# Mutating a Minibinder Against a DUF2834 Protein

The target was a DUF2834 domain-containing protein from Actinomycetota.

Target sequence: MTQTISSHARKRRRTLWVMTVVGFFVPTAMFGKFFKDNGFGKDSWKKFGEQAAGNLPAAAILADAGLTANAFITWAAWDAHQNKIRGWWVVYPATFGVGICFGAPLYLLMREYKLGDAAFLPREAG

Starting binder sequence: DDDEDDDLTDFLMLMLERTMRRLLVILFELIKNGGPDNPYQIVAAIMLLMTKKQLLETMRQRR

Co-folded model of the target and the binder:
Amino acid sequence: MTQTISSHARKRRRTLWVMTVVGFFVPTAMFGKFFKDNGFGKDSWKKFGEQAAGNLPAAAILADAGLTANAFITWAAWDAHQNKIRGWWVVYPATFGVGICFGAPLYLLMREYKLGDAAFLPREAG
Amino acid sequence: DDDEDDDLTDFLMLMLERTMRRLLVILFELIKNGGPDNPYQIVAAIMLLMTKKQLLETMRQRR
Repeated sequence: MTQTISSHARKRRRTLWVMTVVGFFVPTAMFGKFFKDNGFGKDSWKKFGEQAAGNLPAAAILADAGLTANAFITWAAWDAHQNKIRGWWVVYPATFGVGICFGAPLYLLMREYKLGDAAFLPREAG
Repeated sequence: DDDEDDDLTDFLMLMLERTMRRLLVILFELIKNGGPDNPYQIVAAIMLLMTKKQLLETMRQRR
């Protein structure tokens, strides 16, 4: 424990909360807009596949995000065991059901509350 | 005893740093080539960059 909880710790918690909220709603809204614009049938899935196959840079970003999500889950499982973070398993549905941009900051918030307990005195979210 | 978690953390930090650099290049190209549909891709790239940044900062504080 080498850092005070003052402005840096509060800024970090605030940043993680913002990222968690944005990480839930933005991907959900984008996915919802896709289905609204393209319908819910087989044509929408075909269109998604054609766009992914016809755009190698976008596919590379998707592959990067997927590998990052799997690496994060592996690290988070180990980190949660080391730091006795209960409930860490919720990051699996959060990450793969909503997105890595939701699951990762959610876990980091859980971690921050557990590890920064002495330095995190204000009741912010719980 | 702790060599395994040091190796895992070091590998993930390296992966995050390298993939962040590539993602920044992609982001700049999206901005420079600006089409009307690029805002969704720009938002996704920024969110992924911020996520990687937070993970990297946390891993640097490991232990």

All structures and binding outcomes described here were computed, not measured.

## Mutant 1: T19H+Y40W

In the binder's first helix, Thr19 grazed target Asp64, and in its second, Tyr40 rested on target Met30 and Lys33. Together, T19H+Y40W were predicted to hurt binding relative to the starting design, which remained the running best.

His19 reached target Leu67, but Trp40 kept only the Met30 contact. Binder Met15 and Val43 also separated from target Ala71 and Met30, respectively. The larger rings may have disturbed neighboring packing.

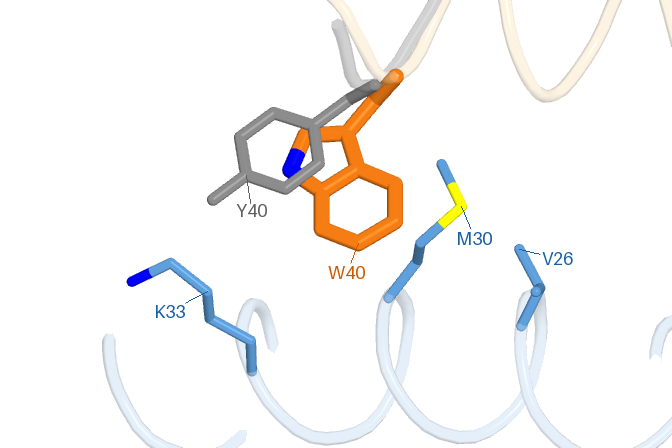
Y40W is shown near target Val26, Met30 and Lys33, with the old side chain gray, the new one orange and target residues blue. Dashes in these pictures mark polar contacts in a single prediction; only those that persist from model to model count as bonds in the text.

## Mutant 2: L23K

Leu23, in the binder's first helix, made only glancing contact with target Ile61. L23K was predicted to make the design a much looser binder than the running best.

The mutant could not be placed reliably on the target. Leucine may have occupied a nonpolar environment, at the interface or within the binder, where a charge was costly.

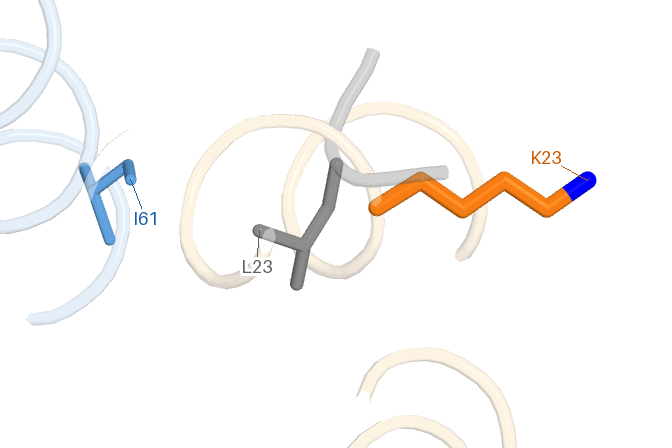
L23K is superimposed on the running best beside target Ile61.

## Mutant 3: T19S+Y40F+T51P+L55M

Binder Thr19 lay by target Asp64 and Tyr40 on Met30 and Lys33. Along the second helix, Thr51 met target Ile100 and Cys101, while Leu55 met Phe72, Ala104 and Leu108. When the binder was modified through T19S+Y40F+T51P+L55M, its predicted affinity fell sharply.

No dependable complex emerged. Proline was a plausible culprit because it interrupts helical backbone hydrogen bonds, but its effect was not isolated.

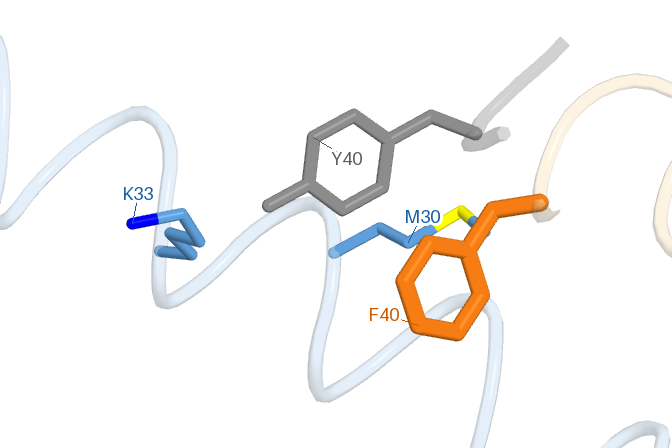
Y40F is overlaid on the running best near target Met30 and Lys33.

## Mutant 4: I26K+Y40R+T51S+M59I

Binder Ile26, in the first helix, touched target Ile61. In the second, Tyr40 touched target Met30 and Lys33, Thr51 touched Ile100 and Cys101, and Met59 touched Trp75. The effect of I26K+Y40R+T51S+M59I was that predicted binding became much weaker.

The binder's position became too uncertain to assign contacts. Introducing positive charges against largely nonpolar surface, one of them near target Lys33, may have contributed.

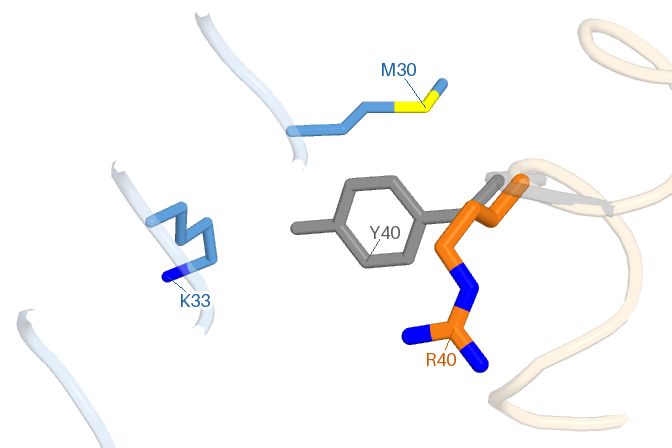
Y40R is superimposed on the running best near target Met30 and Lys33.

## Mutant 5: T51V

T51V replaced the hydroxyl of binder Thr51, which sat against target Ile100 and Cys101, with a methyl group. Predicted binding held about level, and the mutation was not retained.

Val51 kept only the Cys101 contact, and binder Leu55 lost target Ala104. The similar shapes of valine and threonine suggested that the hydroxyl was dispensable.

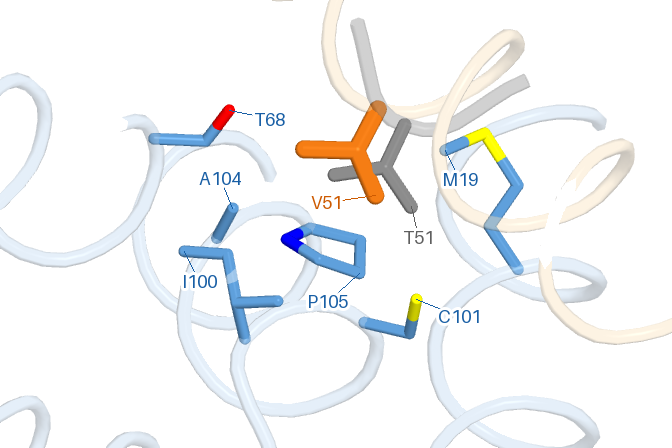
T51V is shown with target Ile100, Cys101 and Ala104.

## Mutant 6: D2H+I26T+Q61S+R62Q

Binder Ile26 leaned on target Ile61, and Gln61 brushed target Arg12. Near opposite ends of the binder, Asp2 and Arg62 had no lasting target partners. In the D2H+I26T+Q61S+R62Q mutant, the modelled interaction was strengthened, and this became the running best.

Gln62 formed hydrogen bonds with target Trp75 and Asp79, while Thr26 kept Ile61 and added Pro57. His2 and Ser61 made no persistent contacts. A glutamine amide can both accept and donate hydrogen bonds, which may have suited the indole and carboxylate, although no single mutation could be credited.

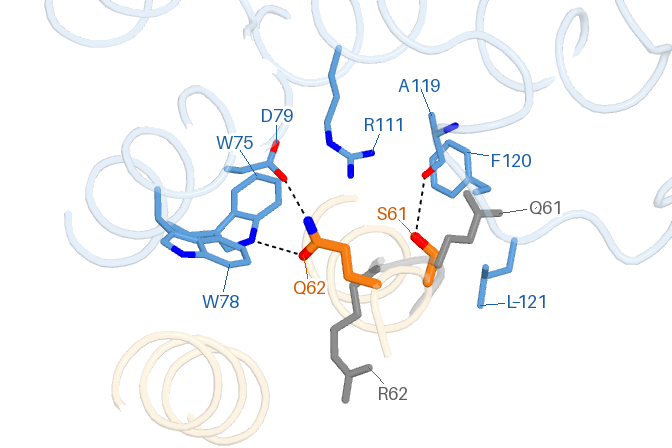
R62Q and Q61S are shown with target Trp75, Trp78, Asp79 and Phe120.

## Mutant 7: T9L

Thr9, in the binder's first helix, skimmed target Trp75 and Trp78. T9L was predicted to help binding and was carried forward.

Leu9 only grazed Trp75, so the contacts did not explain the gain. Leucine favors helices more than threonine does and may have steadied this segment.

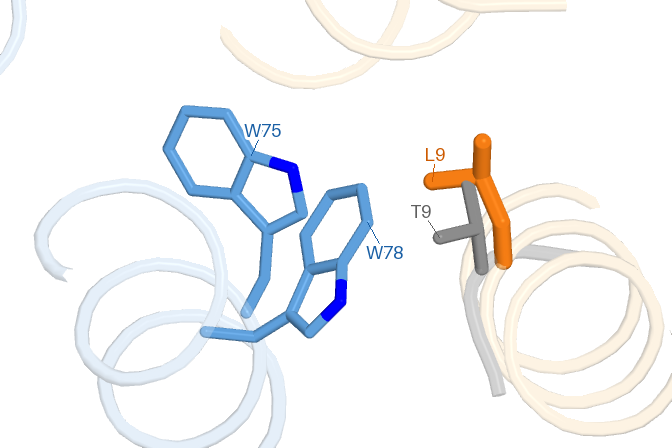
T9L is shown beside target Trp75 and Trp78.

## Mutant 8: T58W

Thr58, in the binder's second helix, hydrogen-bonded to target Arg12 and nestled among Trp75, Leu108 and Arg111. T58W was predicted to make the design a far looser binder than the running best.

No reliable binding arrangement was found. An indole ring was probably too large for the space that threonine had filled, and the substitution also removed the hydroxyl.

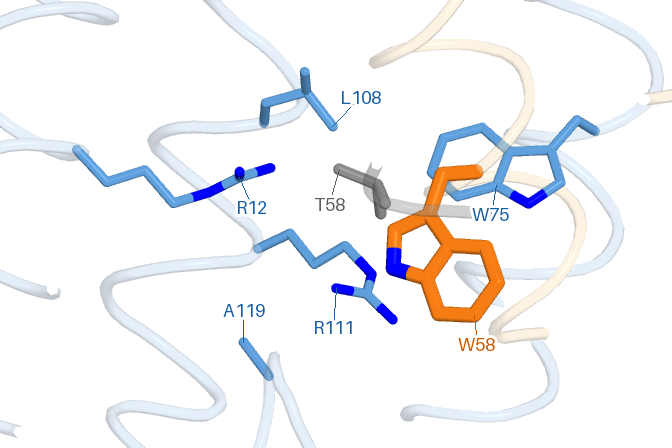
T58W is overlaid on the running best among target Arg12, Trp75, Leu108 and Arg111.

## Mutant 9: D6S+T19D+L48F+L55V

Binder Asp6 had no stable target partner, and Thr19 brushed target Asp64. Binder Leu48 lay against target Asp64, Ala65 and Thr68, and Leu55 against Phe72, Trp75 and Ala104. With the binder modified through D6S+T19D+L48F+L55V, its computed affinity fell steeply.

The complex was too uncertain to interpret. Possible causes included repulsion between Asp19 and target Asp64, crowding by Phe48 and the shorter reach of Val55.

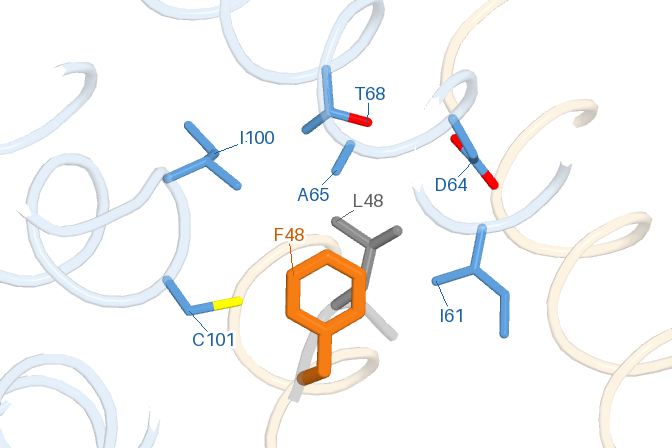
L48F is superimposed on the running best near target Asp64, Ala65 and Thr68.

## Mutant 10: D5K+T51M

Asp5, early in the binder's first helix, lay against target Trp78 and hydrogen-bonded to it, while Thr51 met target Ile100 and Cys101. The effect of D5K+T51M was that modelled binding became weaker.

Lys5 still touched Trp78 but hydrogen-bonded to target Gln82 instead. Met51 contacted target Thr68, Ile100 and Ala104, while binder Leu48 lost Thr68 and Met50 lost target Met19. The longer methionine may have displaced its neighbors, though losing the Trp78 hydrogen bond could also have mattered.

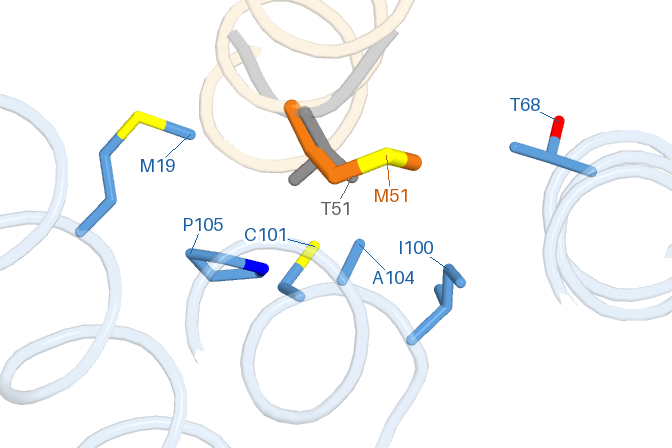
T51M is shown with target Thr68, Ile100, Cys101 and Ala104.

## Mutant 11: Q54E

Gln54, in the binder's second helix, rested on target Leu16 and Met19. Predicted binding with Q54E held roughly steady, so glutamine stayed.

Glu54 kept both contacts and added a salt bridge and a backbone hydrogen bond with target Arg12, while binder Thr51 lost target Cys101. The cost of stripping water from the charges may have offset their attraction.

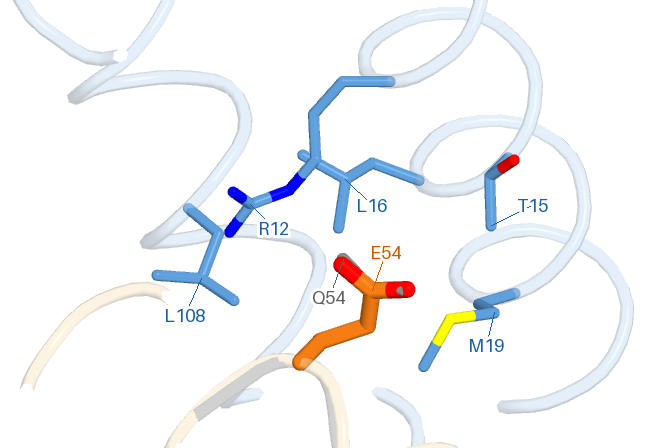
Q54E is shown with target Arg12, Leu16 and Met19.

## Mutant 12: M50L

Met50, also in the binder's second helix, lay against target Met19. In the M50L mutant, the modelled interaction was essentially preserved, and the running best was unchanged.

Leu50 only brushed Met19, which suggested that close packing here contributed little.

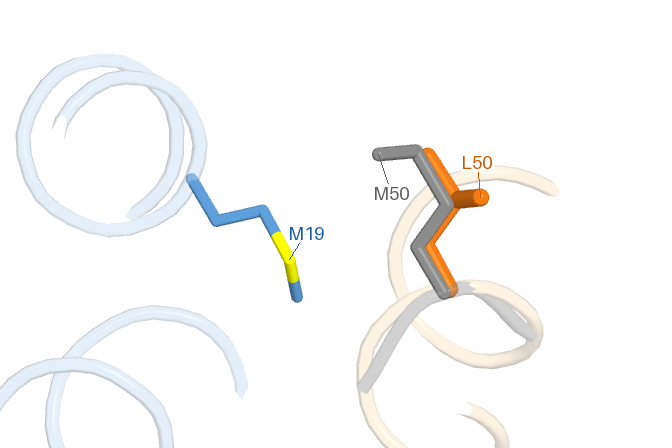
M50L is shown beside target Met19.

## Mutant 13: M50I

M50I placed a β-branched side chain where binder Met50 met target Met19. It made little difference to predicted binding and was not kept.

Ile50 maintained the contact, while binder Leu8 exchanged target Thr74 for Trp78. Position 50 appeared to tolerate differently shaped nonpolar residues of similar size.

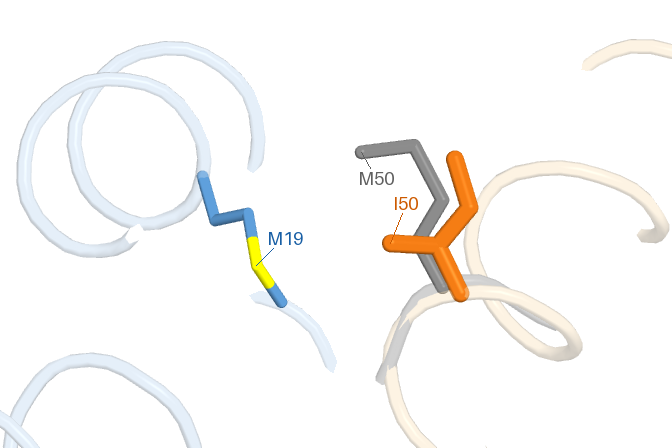
M50I is shown beside target Met19.

## Mutant 14: Q41R+M47R+Q54E+L55F

Along the binder's second helix, Gln41 touched target Ala58, and Met47 touched Val22, Val26 and Cys101. Binder Gln54 met target Leu16 and Met19, and Leu55 met Phe72, Trp75 and Ala104. Q41R+M47R+Q54E+L55F was predicted to produce a much looser binder than the running best.

The mutant had no well-defined position on the target. Because Q54E alone had been about neutral, suspicion fell on the others, particularly a charged Arg47 in a nonpolar patch and a bulky Phe55.

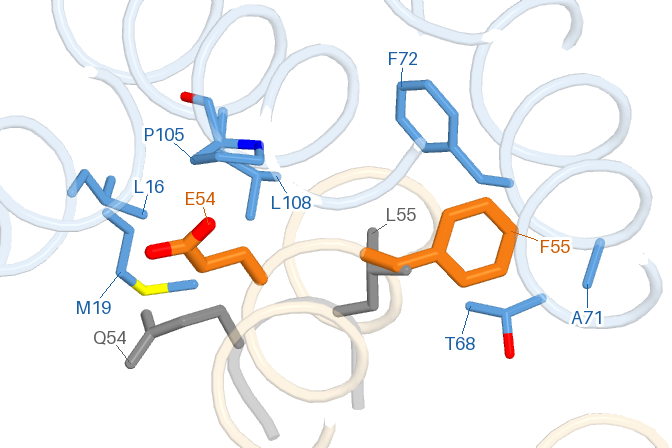
L55F and Q54E are overlaid on the running best near target Leu16, Met19, Phe72 and Leu108.

## Mutant 15: L8F+M15I

In the binder's first helix, Leu8 touched target Thr74 and Met15 touched target Ala71. When the binder was modified through L8F+M15I, its predicted affinity rose, and both mutations entered the running best.

Phe8 spread across target Thr74, Trp75 and Trp78, and Ile15 met Leu67. Binder Leu9 gained target Trp78 and Gln62 gained a backbone hydrogen bond with target Arg123, although Thr51 lost Cys101. Aromatic packing against the tryptophans offered a plausible explanation, but neither mutation was tested alone.

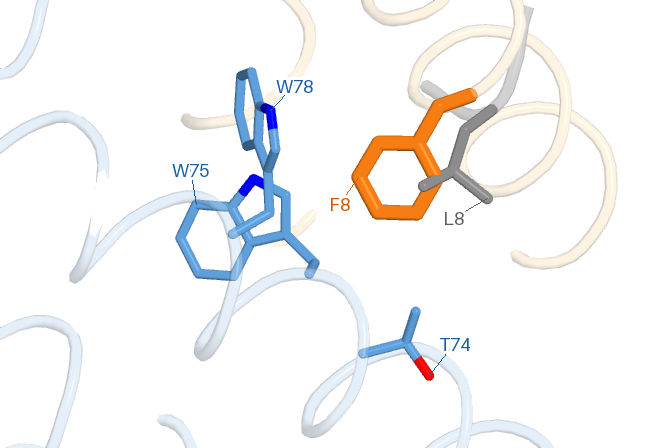
L8F is shown with target Thr74, Trp75 and Trp78.

## Mutant 16: D5Q+D6M+L9Y+L23Y

Binder Asp5 hydrogen-bonded to target Trp78, which Leu9 also touched. Binder Asp6 now formed a salt bridge with target Arg123, and Leu23 skimmed target Ile61 and Asp64. Predicted binding with D5Q+D6M+L9Y+L23Y worsened greatly.

Gln5 touched Trp78 without the hydrogen bond, and Met6 had no lasting partner. Tyr9 lay on target Trp75 and Trp78, while Tyr23 met Asp64 and hydrogen-bonded to the backbone of target Ala65. Binder Thr51 regained target Cys101, but Ile15 lost Leu67, and binder Leu48 and Lys52 both lost Thr68. The new contacts apparently could not make up for the missing aspartates and the disturbed center of the interface.

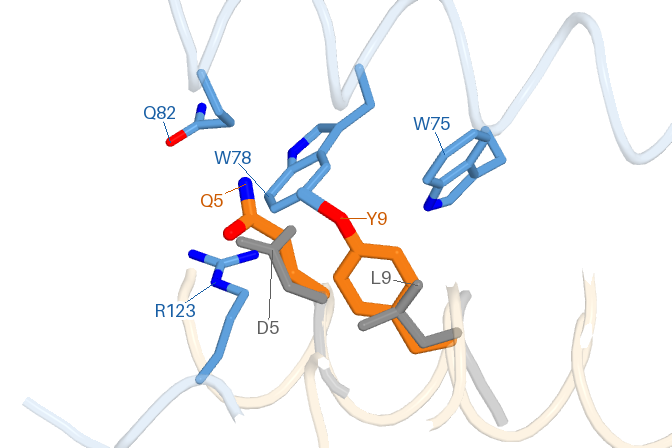
L9Y and D5Q are shown with target Trp75, Trp78, Gln82 and Arg123.

## Mutant 17: D5S+L12I+L30M+D37N

Binder Asp5 hydrogen-bonded to target Trp78, and Leu12 rested on target Ala71 and Trp75. Binder Leu30 and Asp37 grazed target Ile61 and Asn55, respectively. The effect of D5S+L12I+L30M+D37N was that predicted binding grew weaker.

Ser5 scarcely reached Trp78, Ile12 kept only Ala71, and Asn37 had no steady partner. Met30 settled on target Pro57 and Ile61, but binder Asp6, Leu9 and Thr26 lost target Arg123, Trp78 and Ile61, respectively. Loosening around the tryptophans may have outweighed the added methionine packing.

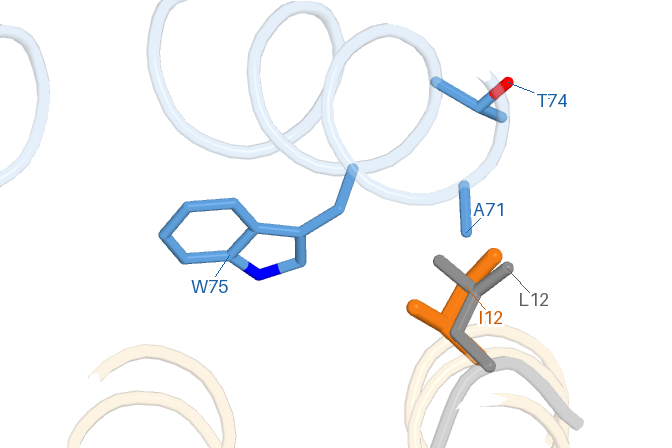
L12I is shown with target Ala71, Thr74 and Trp75.

## The final design and the target's preferences

The overall best was mutant 15, which carried D2H+L8F+T9L+M15I+I26T+Q61S+R62Q. It was predicted to bind far better than the starting design, through a confidently modelled interface.

Final binder sequence: DHDEDDDFLDFLMLILERTMRRLLVTLFELIKNGGPDNPYQIVAAIMLLMTKKQLLETMRSQR

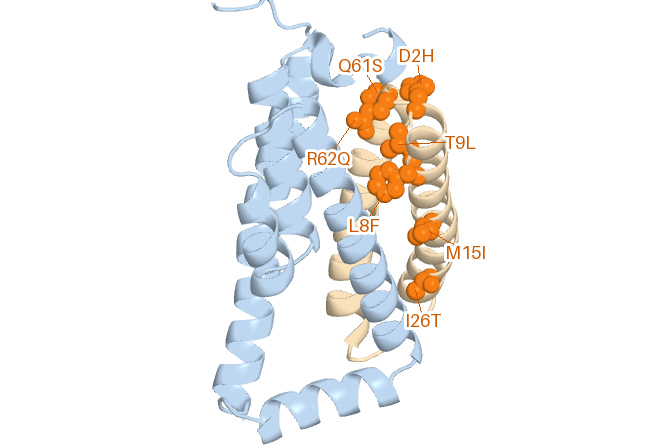
The final complex is shown with the target pale blue, the binder pale orange and the side chains that differ from the start as orange spheres.

The predictions favored a largely nonpolar face on the binder's second helix. Met47 covered target Val22, Val26 and Cys101, Leu48 lay over Ala65 and Thr68, and Leu55 and Met59 converged on Trp75. Compact side chains appeared to suit binder positions 51 (threonine or valine) and 58 (threonine), while positions 50 and 54 accepted conservative changes. On the first helix, the favored design set aromatic Phe8 and aliphatic Leu9 and Leu12 around target Trp75 and Trp78.

Polar binder residues supplied matched partners: Asp5 for target Trp78, Asp6 for Arg123, His2 for Glu124, Lys52 for Asp64 and Thr68, and Gln62 for Trp75 and Asp79.

The predictions most directly disfavored lysine at binder position 23 and tryptophan at 58. Less certainly, because these changes came in combinations, they argued against positive charges at 26 and 47, proline at 51, and replacing Asp5, Leu12, Leu48 or Leu55.